Editing a nanobody against a PEGA domain-containing protein

The target is a PEGA domain-containing protein from Gammaproteobacteria.

Target sequence: MKILLALLISFTLTACVQTPTRNTEVVDDRPGIAFELPSVASEYYKLRIDGVSYGYVGQYQAGENLLKIIDGTHQVELLSDGEVVYHEEIYLGAGVNRILKVGPHD

Starting nanobody, numbered sequentially rather than by an antibody scheme: QVQLVESGGGLVQAGGSLRLSCAASGFTGNIATAAWFRRAPGKEREFVAAIRISDGVAFYTDSVKGRFTISRDHAKNTVSLQMNSLRPEDTAVYYCATRVPGDPKMYWGQGTRVTVSA

Folding the sequences together gives this model.
């Protein structure tokens, strides 16, 4: 009786210690945005989404980094020296990645 | 340890010239692009010029076209900005910037001051 109870307590304590905290690695499953840019100058446009600055767009070129954002509808703008030079309203569904093609001027 | 160091700023009269240089060190690979930005007192930093290092293709903001020339010296790992026909409105702190392929970070120098007197 006492030996069996001691083994049960030992086993349960070991089991509790061995169940790691549920290692929920934060999996970022939000949709993502990347850009196809027409020139070296366009890499230095500022990126603004829903009025929020995301720095220079060059870091989010297709094949480099994906900008993760909440799902839903977004206003995407690129600015050259404070003036909007590209604007698109996009919808992003969960788990969907979009590559936005920034076209050259005529 | 990645570093960008600008030099060549100073005081010059309108119509004069200056040559800025940007020396890059500590990069494990070749830089892909380089750019010059400037920030005038009380204004936001603005784009001036950029160059693709591999082929030397350059781009300029409209206000400096025909007056400024961006160039690269691959052997010295430097990027330069030749500024001619300077105007008082060119007065600013000039910053060098670069990107490295595969690196999400944009690298910036500390800036060099250019003052153009009337």
């Amino acid at each position: 009786m006492k030996i069996l109870l001691a083994l049960l307590i030992s086993f349960t304590l070991t089991a509790c210690v061995q169940t790691p905290t549920r290692n929920t690695e934060v999996v970022d499953d939000r949709p993502g945005i990347a850009f196809e840019l027409p020139s070296v100058a366009s890499e230095y446009y500022k990126l603004r989404i829903d009025g929020v600055s995301y720095g220079y767009v060059g870091q989010y070129q297709a094949g480099e980094n994906l900008l993760k954002i909440i799902d839903g509808t977004h206003q995407v703008e690129l600015l050259s020296d404070g003036e909007v030079v590209y604007h698109e309203e996009i919808y992003l569904g969960a788990g969907v990645n979009r590559i936005l093609k920034v076209g050259p001027h005529d | 340890q990645v570093q960008l160091v600008e030099s060549g700023g100073g005081l010059v009269q309108a119509g004069g010239s200056l040559r800025l240089s940007c020396a890059a060190s500590g990069f494990t690979g070749n830089i892909a692009t380089a750019a010059w930005f400037r920030r005038a007192p009380g204004k936001e930093r603005e784009f001036v010029a950029a160059i693709r290092i591999s082929d030397g293709v350059a781009f300029y903001t409209d206000s400096v076209k025909g007056r400024f020339t961006i160039s690269r010296d691959h052997a010295k790992n430097t990027v330069s900005l030749q500024m001619n026909s300077l105007r008082p409105e060119d007065t600013a702190v000039y910053y060098c910037a670069t990107r490295v392929p595969g690196d999400p970070k944009m690298y910036w120098g500390q800036g060099t001051r250019v003052t153009v007197s009337a």

All structures and binding outcomes here are computer predictions, and none has been measured.

The first candidate makes the edit A34H in the binder's CDR1 loop. The starting design has no reliable placement on the target, so Ala34 has no contacts we can trust. Given A34H, the candidate is expected to fall short of the starting design in binding. Its placement is uncertain too, leaving no contacts to explain the drop. The starting design remains the template, the best design so far and the base for the next edit.

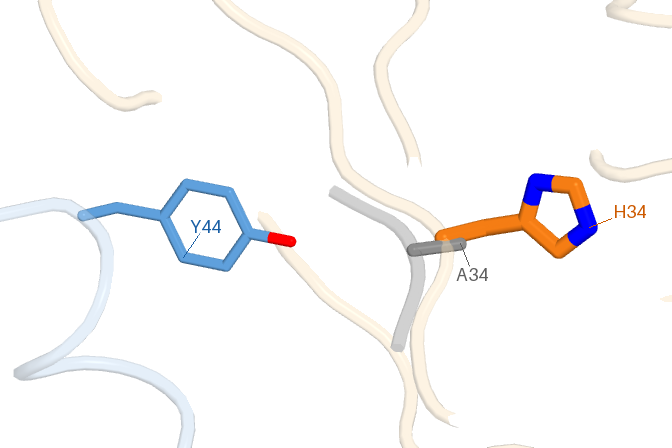
A34H beside target Tyr44, with the old side chain in gray, the new one in orange and the target in blue. Only one of the repeated predictions is pictured each time, with dashes for its possible hydrogen bonds; the discussion ignores those that don't recur across predictions.

The next candidate pairs A34V with A58T in CDR2, replacing two alanines whose partners are unknown. As a result of these edits, predicted affinity is lost. The binder still has no dependable position, and the loss cannot be assigned to either edit. Both are dropped.

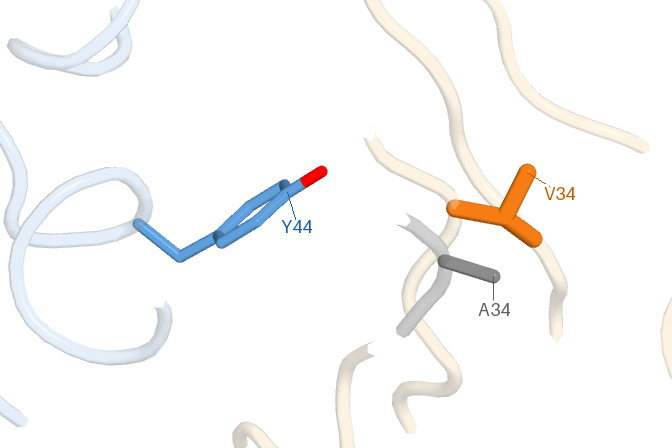
A34V, shown with target Tyr44.

D103S removes a negative charge from CDR3, where Asp103 has no established contact. This candidate is predicted to be about as good a binder as the template. Ser103 cannot be placed against the target with any confidence either, and the template keeps its aspartate.

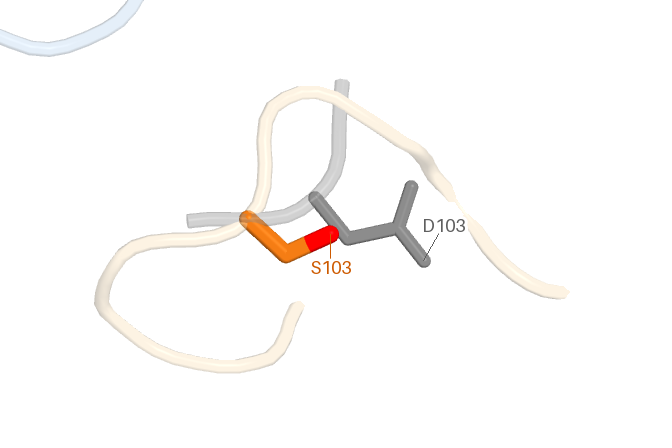
D103S, with no target residue near enough to draw.

T33A and R99T together take a hydroxyl from CDR1 and a positive charge from CDR3. What Thr33 and Arg99 touch in this template is unresolved. In the prediction, the pair seems to hurt. No convincing complex emerges to show which edit matters, and neither is kept.

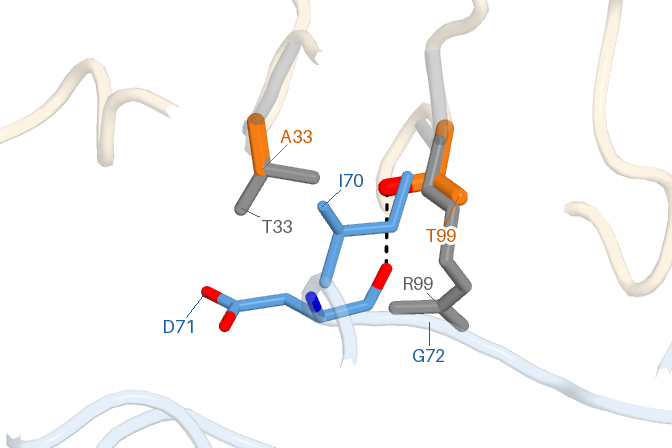
R99T and T33A with target Ile70, Asp71 and Gly72, the old binder overlaid on the new pose.

Here I51L is examined, which moves a side-chain branch at a CDR2 position with no known partner. Predicted binding is diminished by it. The docking stays too uncertain to suggest why, and Ile51 remains.

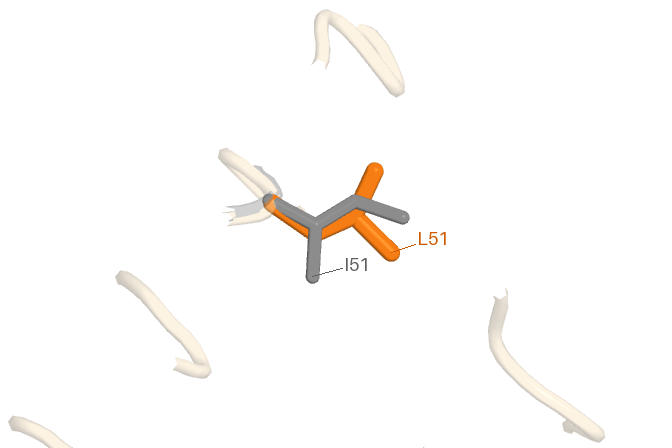
I51L, with the old binder overlaid on the new pose and no target residue within drawing range.

A34D puts an acid in place of the binder's Ala34, whose contacts are still undefined. The edit appears detrimental to computed binding and is discarded. Again there is no trustworthy interface to read, though the results for histidine and aspartate hint that this position dislikes polar side chains.

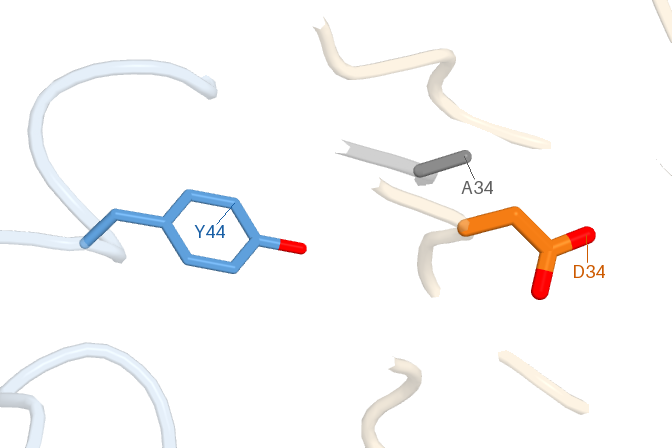
A34D, shown with target Tyr44.

T33I makes the binder's Thr33, which has no assignable partner, larger and purely hydrophobic. With T33I, the candidate is expected to bind less well than the template, so threonine stays. Losing the hydroxyl may matter, but the modelled complex is too doubtful to confirm it.

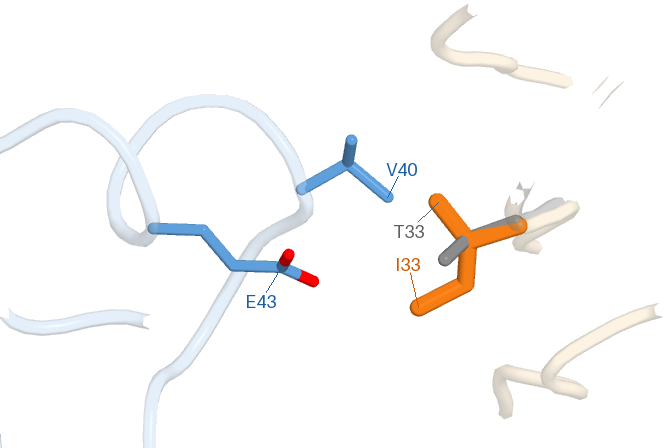
T33I with target Val40 and Glu43, the old binder overlaid on the new pose.

F59D trades an aromatic ring in CDR2 for a short acid. Phe59 has no reliable contacts. As a result of F59D, a great deal of predicted affinity is gained, and the binder now takes a well-defined position. Asp59 hydrogen-bonds to the backbone of target Val40 and Ala41 and rests against Ala41. These residues begin a helix, where backbone NH groups often lack partners and welcome a carboxylate. Capping that helix probably anchors the binder in a way phenylalanine cannot. This candidate becomes the template.

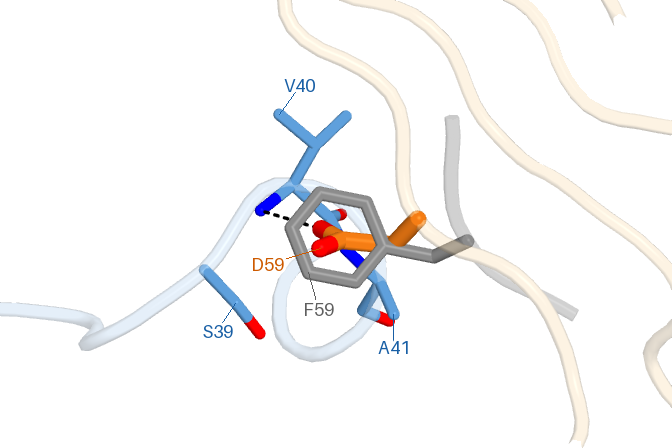
F59D, shown with target Ser39, Val40 and Ala41.

A34F enlarges the binder's Ala34, which in the new template only grazes target Tyr44. The candidate is modelled as roughly as good a binder as the template, and the edit is not carried forward. Phe34 also just brushes Tyr44, so the extra bulk apparently adds nothing to the interface.

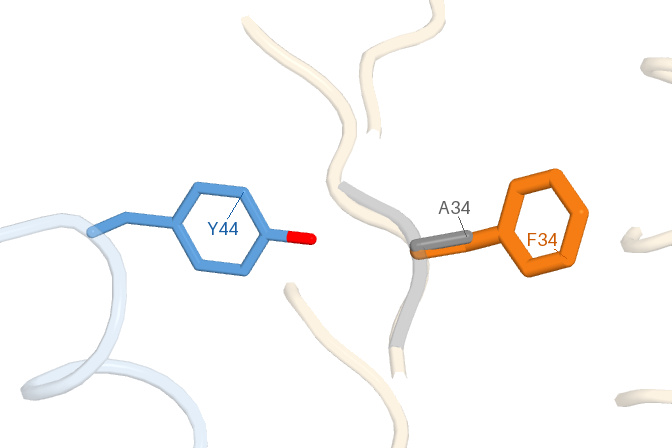
A34F, shown with target Tyr44.

G102F adds a ring in CDR3, where Gly102 makes only faint contact with target Glu64 and Asn65. The change seems to help predicted binding. Phe102 lies against Glu64, and its backbone hydrogen-bonds to both Glu64 and Asn65. The ring offers more contact surface, and replacing a flexible glycine may also steady the loop for those bonds. G102F joins the template.

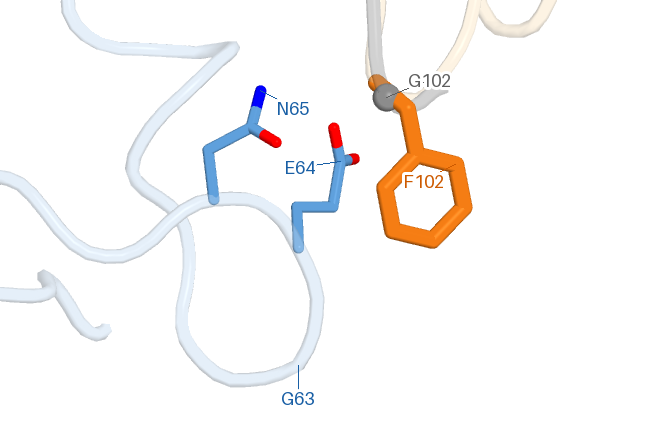
G102F, shown with target Gly63, Glu64 and Asn65.

Next comes P104K in the same loop, where the backbone of Pro104 hydrogen-bonds to target Gln59. Modelled binding is enhanced by it. Lys104 keeps that bond, lies along target Tyr60 and Asn65, and hydrogen-bonds to the backbone of target Leu66. Elsewhere, binder Thr33 gains packing and a hydrogen bond with target Glu43, while hydrogen bonds disappear between binder Arg99 and target Gly58 and between binder Phe102 and target Asn65. Lysine's reach likely lets it cover surface that proline cannot, outweighing those losses. The edit is kept.

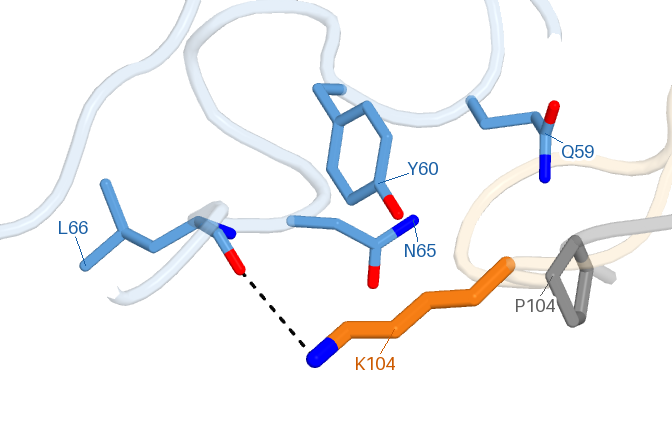
P104K, shown with target Gln59, Tyr60, Asn65 and Leu66.

R52W replaces a CDR2 arginine that leans on target Val40. The edit appears detrimental to predicted binding. Trp52 touches target Glu43 as well as Val40, and binder Asp59 also settles against Val40, so the contacts do not account for the decline. Giving up a positive charge near an acidic part of the target is one possible cost. Arg52 stays.

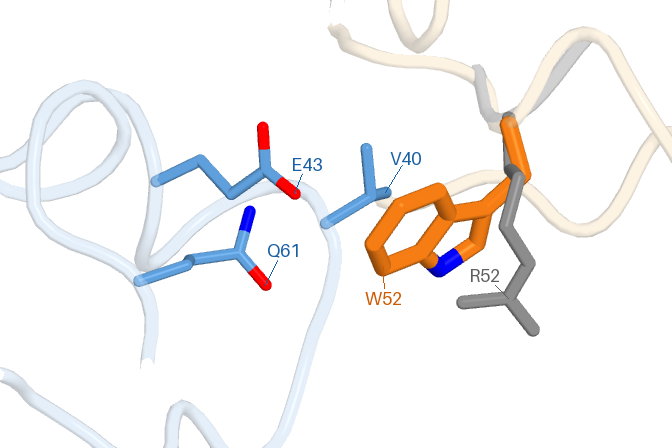
R52W, shown with target Val40, Glu43 and Gln61.

T33Y and K104Y introduce tyrosines into two loops. Binder Thr33 nestles among target Val40, Glu43 and Tyr44, hydrogen-bonding to the latter two, while binder Lys104 engages target Gln59, Tyr60, Asn65 and Leu66. Given both edits, the candidate is expected to fall far short of the template in binding. It no longer has a credible placement on the target. A ring may be too large for the snug site at position 33, but K104Y could share the blame. Neither is adopted.

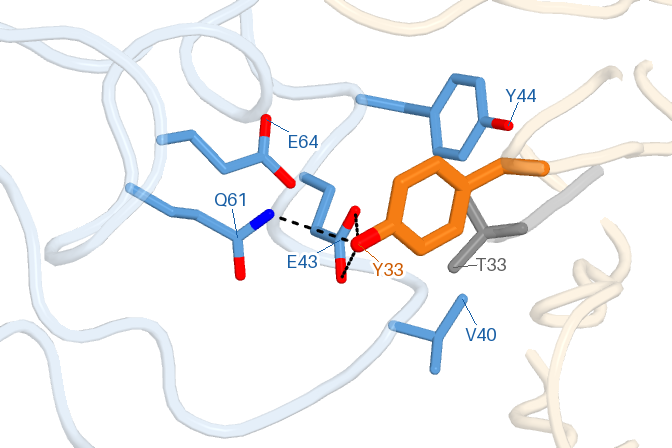
T33Y, shown with target Val40, Glu43, Tyr44, Gln61 and Glu64.

A35L lengthens a CDR1 alanine that sits against target Tyr44. As a result, much of the predicted affinity is lost. Leu35 still meets Tyr44, but the binder shifts, and its Thr33 loses packing with target Val40 and Glu43 along with the hydrogen bond to Glu43. Target Lys46 gains salt bridges to binder Glu44 and Glu46 and a bond to the backbone of binder Arg45, which evidently do not compensate. Leucine probably needs more room than the original fit allows. The template keeps Ala35.

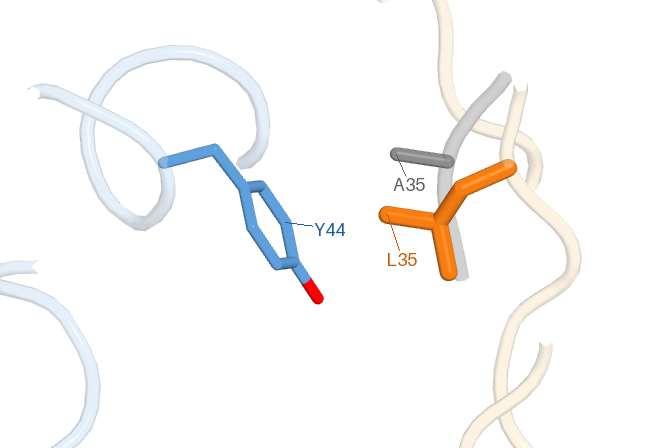
A35L, shown with target Tyr44.

V57M and D59M place two methionines in CDR2. Val57 scarcely reaches target Val40, whereas Asp59 bonds to the backbone of Val40 and Ala41. The candidate is predicted to be a worse binder than the template and is set aside. Met57 remains peripheral, and Met59 presses against target Ser39, Val40 and Ala41 without the hydrogen bonds. Losing the helix cap is the likely cause, consistent with the earlier phenylalanine, although the two edits are not tested separately.

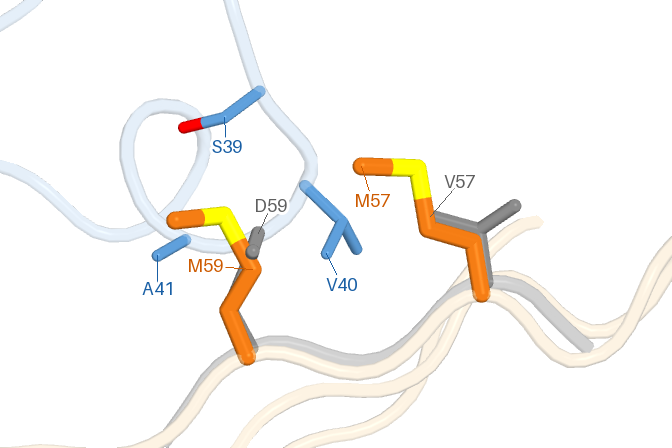
D59M and V57M, shown with target Ser39, Val40 and Ala41.

T33S and P101A each trim a binder side chain. Thr33 contacts target Val40, Glu43 and Tyr44, and Pro101 in CDR3 only skims target Glu64. Together the edits seem to help computed binding. Ser33 gives up threonine's packing but preserves the hydrogen bonds to Glu43 and Tyr44, and Ala101 still only skims Glu64. Binder Asp59 gains contact with target Val40, while binder Lys104 loses its bond to target Leu66. Smaller residues may let the loops settle more comfortably, but the contacts give no clear explanation, and neither edit can take the credit alone. Both are kept.

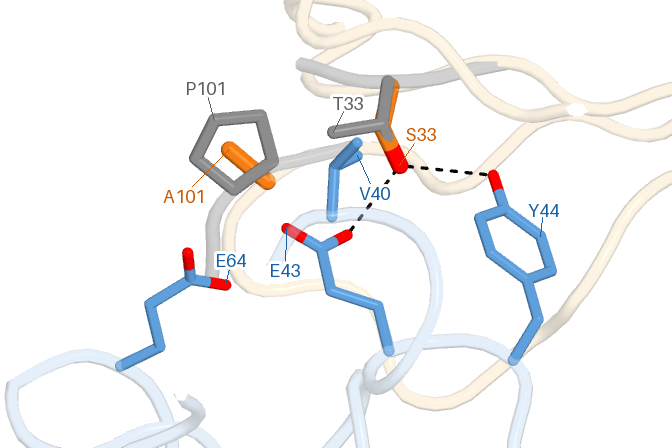
T33S and P101A, shown with target Val40, Glu43, Tyr44 and Glu64.

That candidate is the best overall, carrying T33S, F59D, P101A, G102F and P104K. It has a confidently modelled interface and is predicted to bind far better than the starting design.

Final sequence: QVQLVESGGGLVQAGGSLRLSCAASGFTGNIASAAWFRRAPGKEREFVAAIRISDGVADYTDSVKGRFTISRDHAKNTVSLQMNSLRPEDTAVYYCATRVAFDKKMYWGQGTRVTVSA

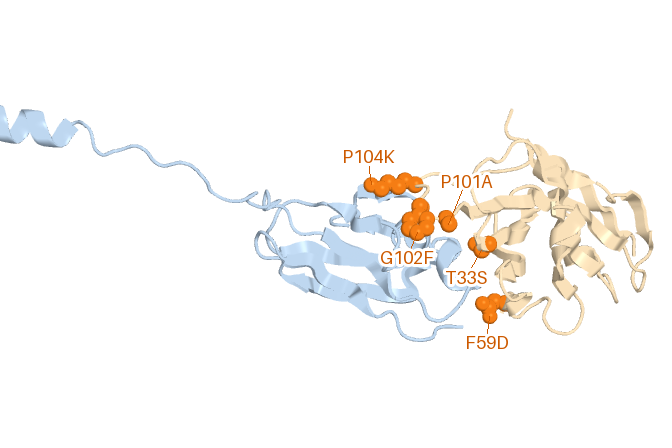
The whole final complex, with the target in pale blue, the binder in pale orange and side chains that differ from the start as orange spheres.

Against this target, the predictions most clearly favor a short hydrogen-bond acceptor, aspartate, at binder position 59, facing the backbone of target Val40 and Ala41. In CDR3 they favor phenylalanine over glycine at 102, against target Glu64, and a long lysine at 104, across target Tyr60 and Asn65. Around target Tyr44 they favor small binder residues: alanine at 35, and a hydroxyl-bearing serine or threonine at 33 that also bonds to target Glu43.

Unchanged binder residues supply the rest of the modelled interface. Arg99 forms salt bridges with target Glu43 and Glu64, and Arg52 rests on target Val40. The binder's hydrophobic Phe37, Ala50 and Met106 surround target Tyr44, its Phe47 meets target Ala41, and its Met106 and Trp108 cover target Tyr56.

The predictions argue against bulk at binder positions 33 and 35, histidine or aspartate at 34, tryptophan at 52, and hydrophobic residues at 59. They favor keeping the helix cap and the close fit around target Tyr44, even where a larger side chain would touch more of the target.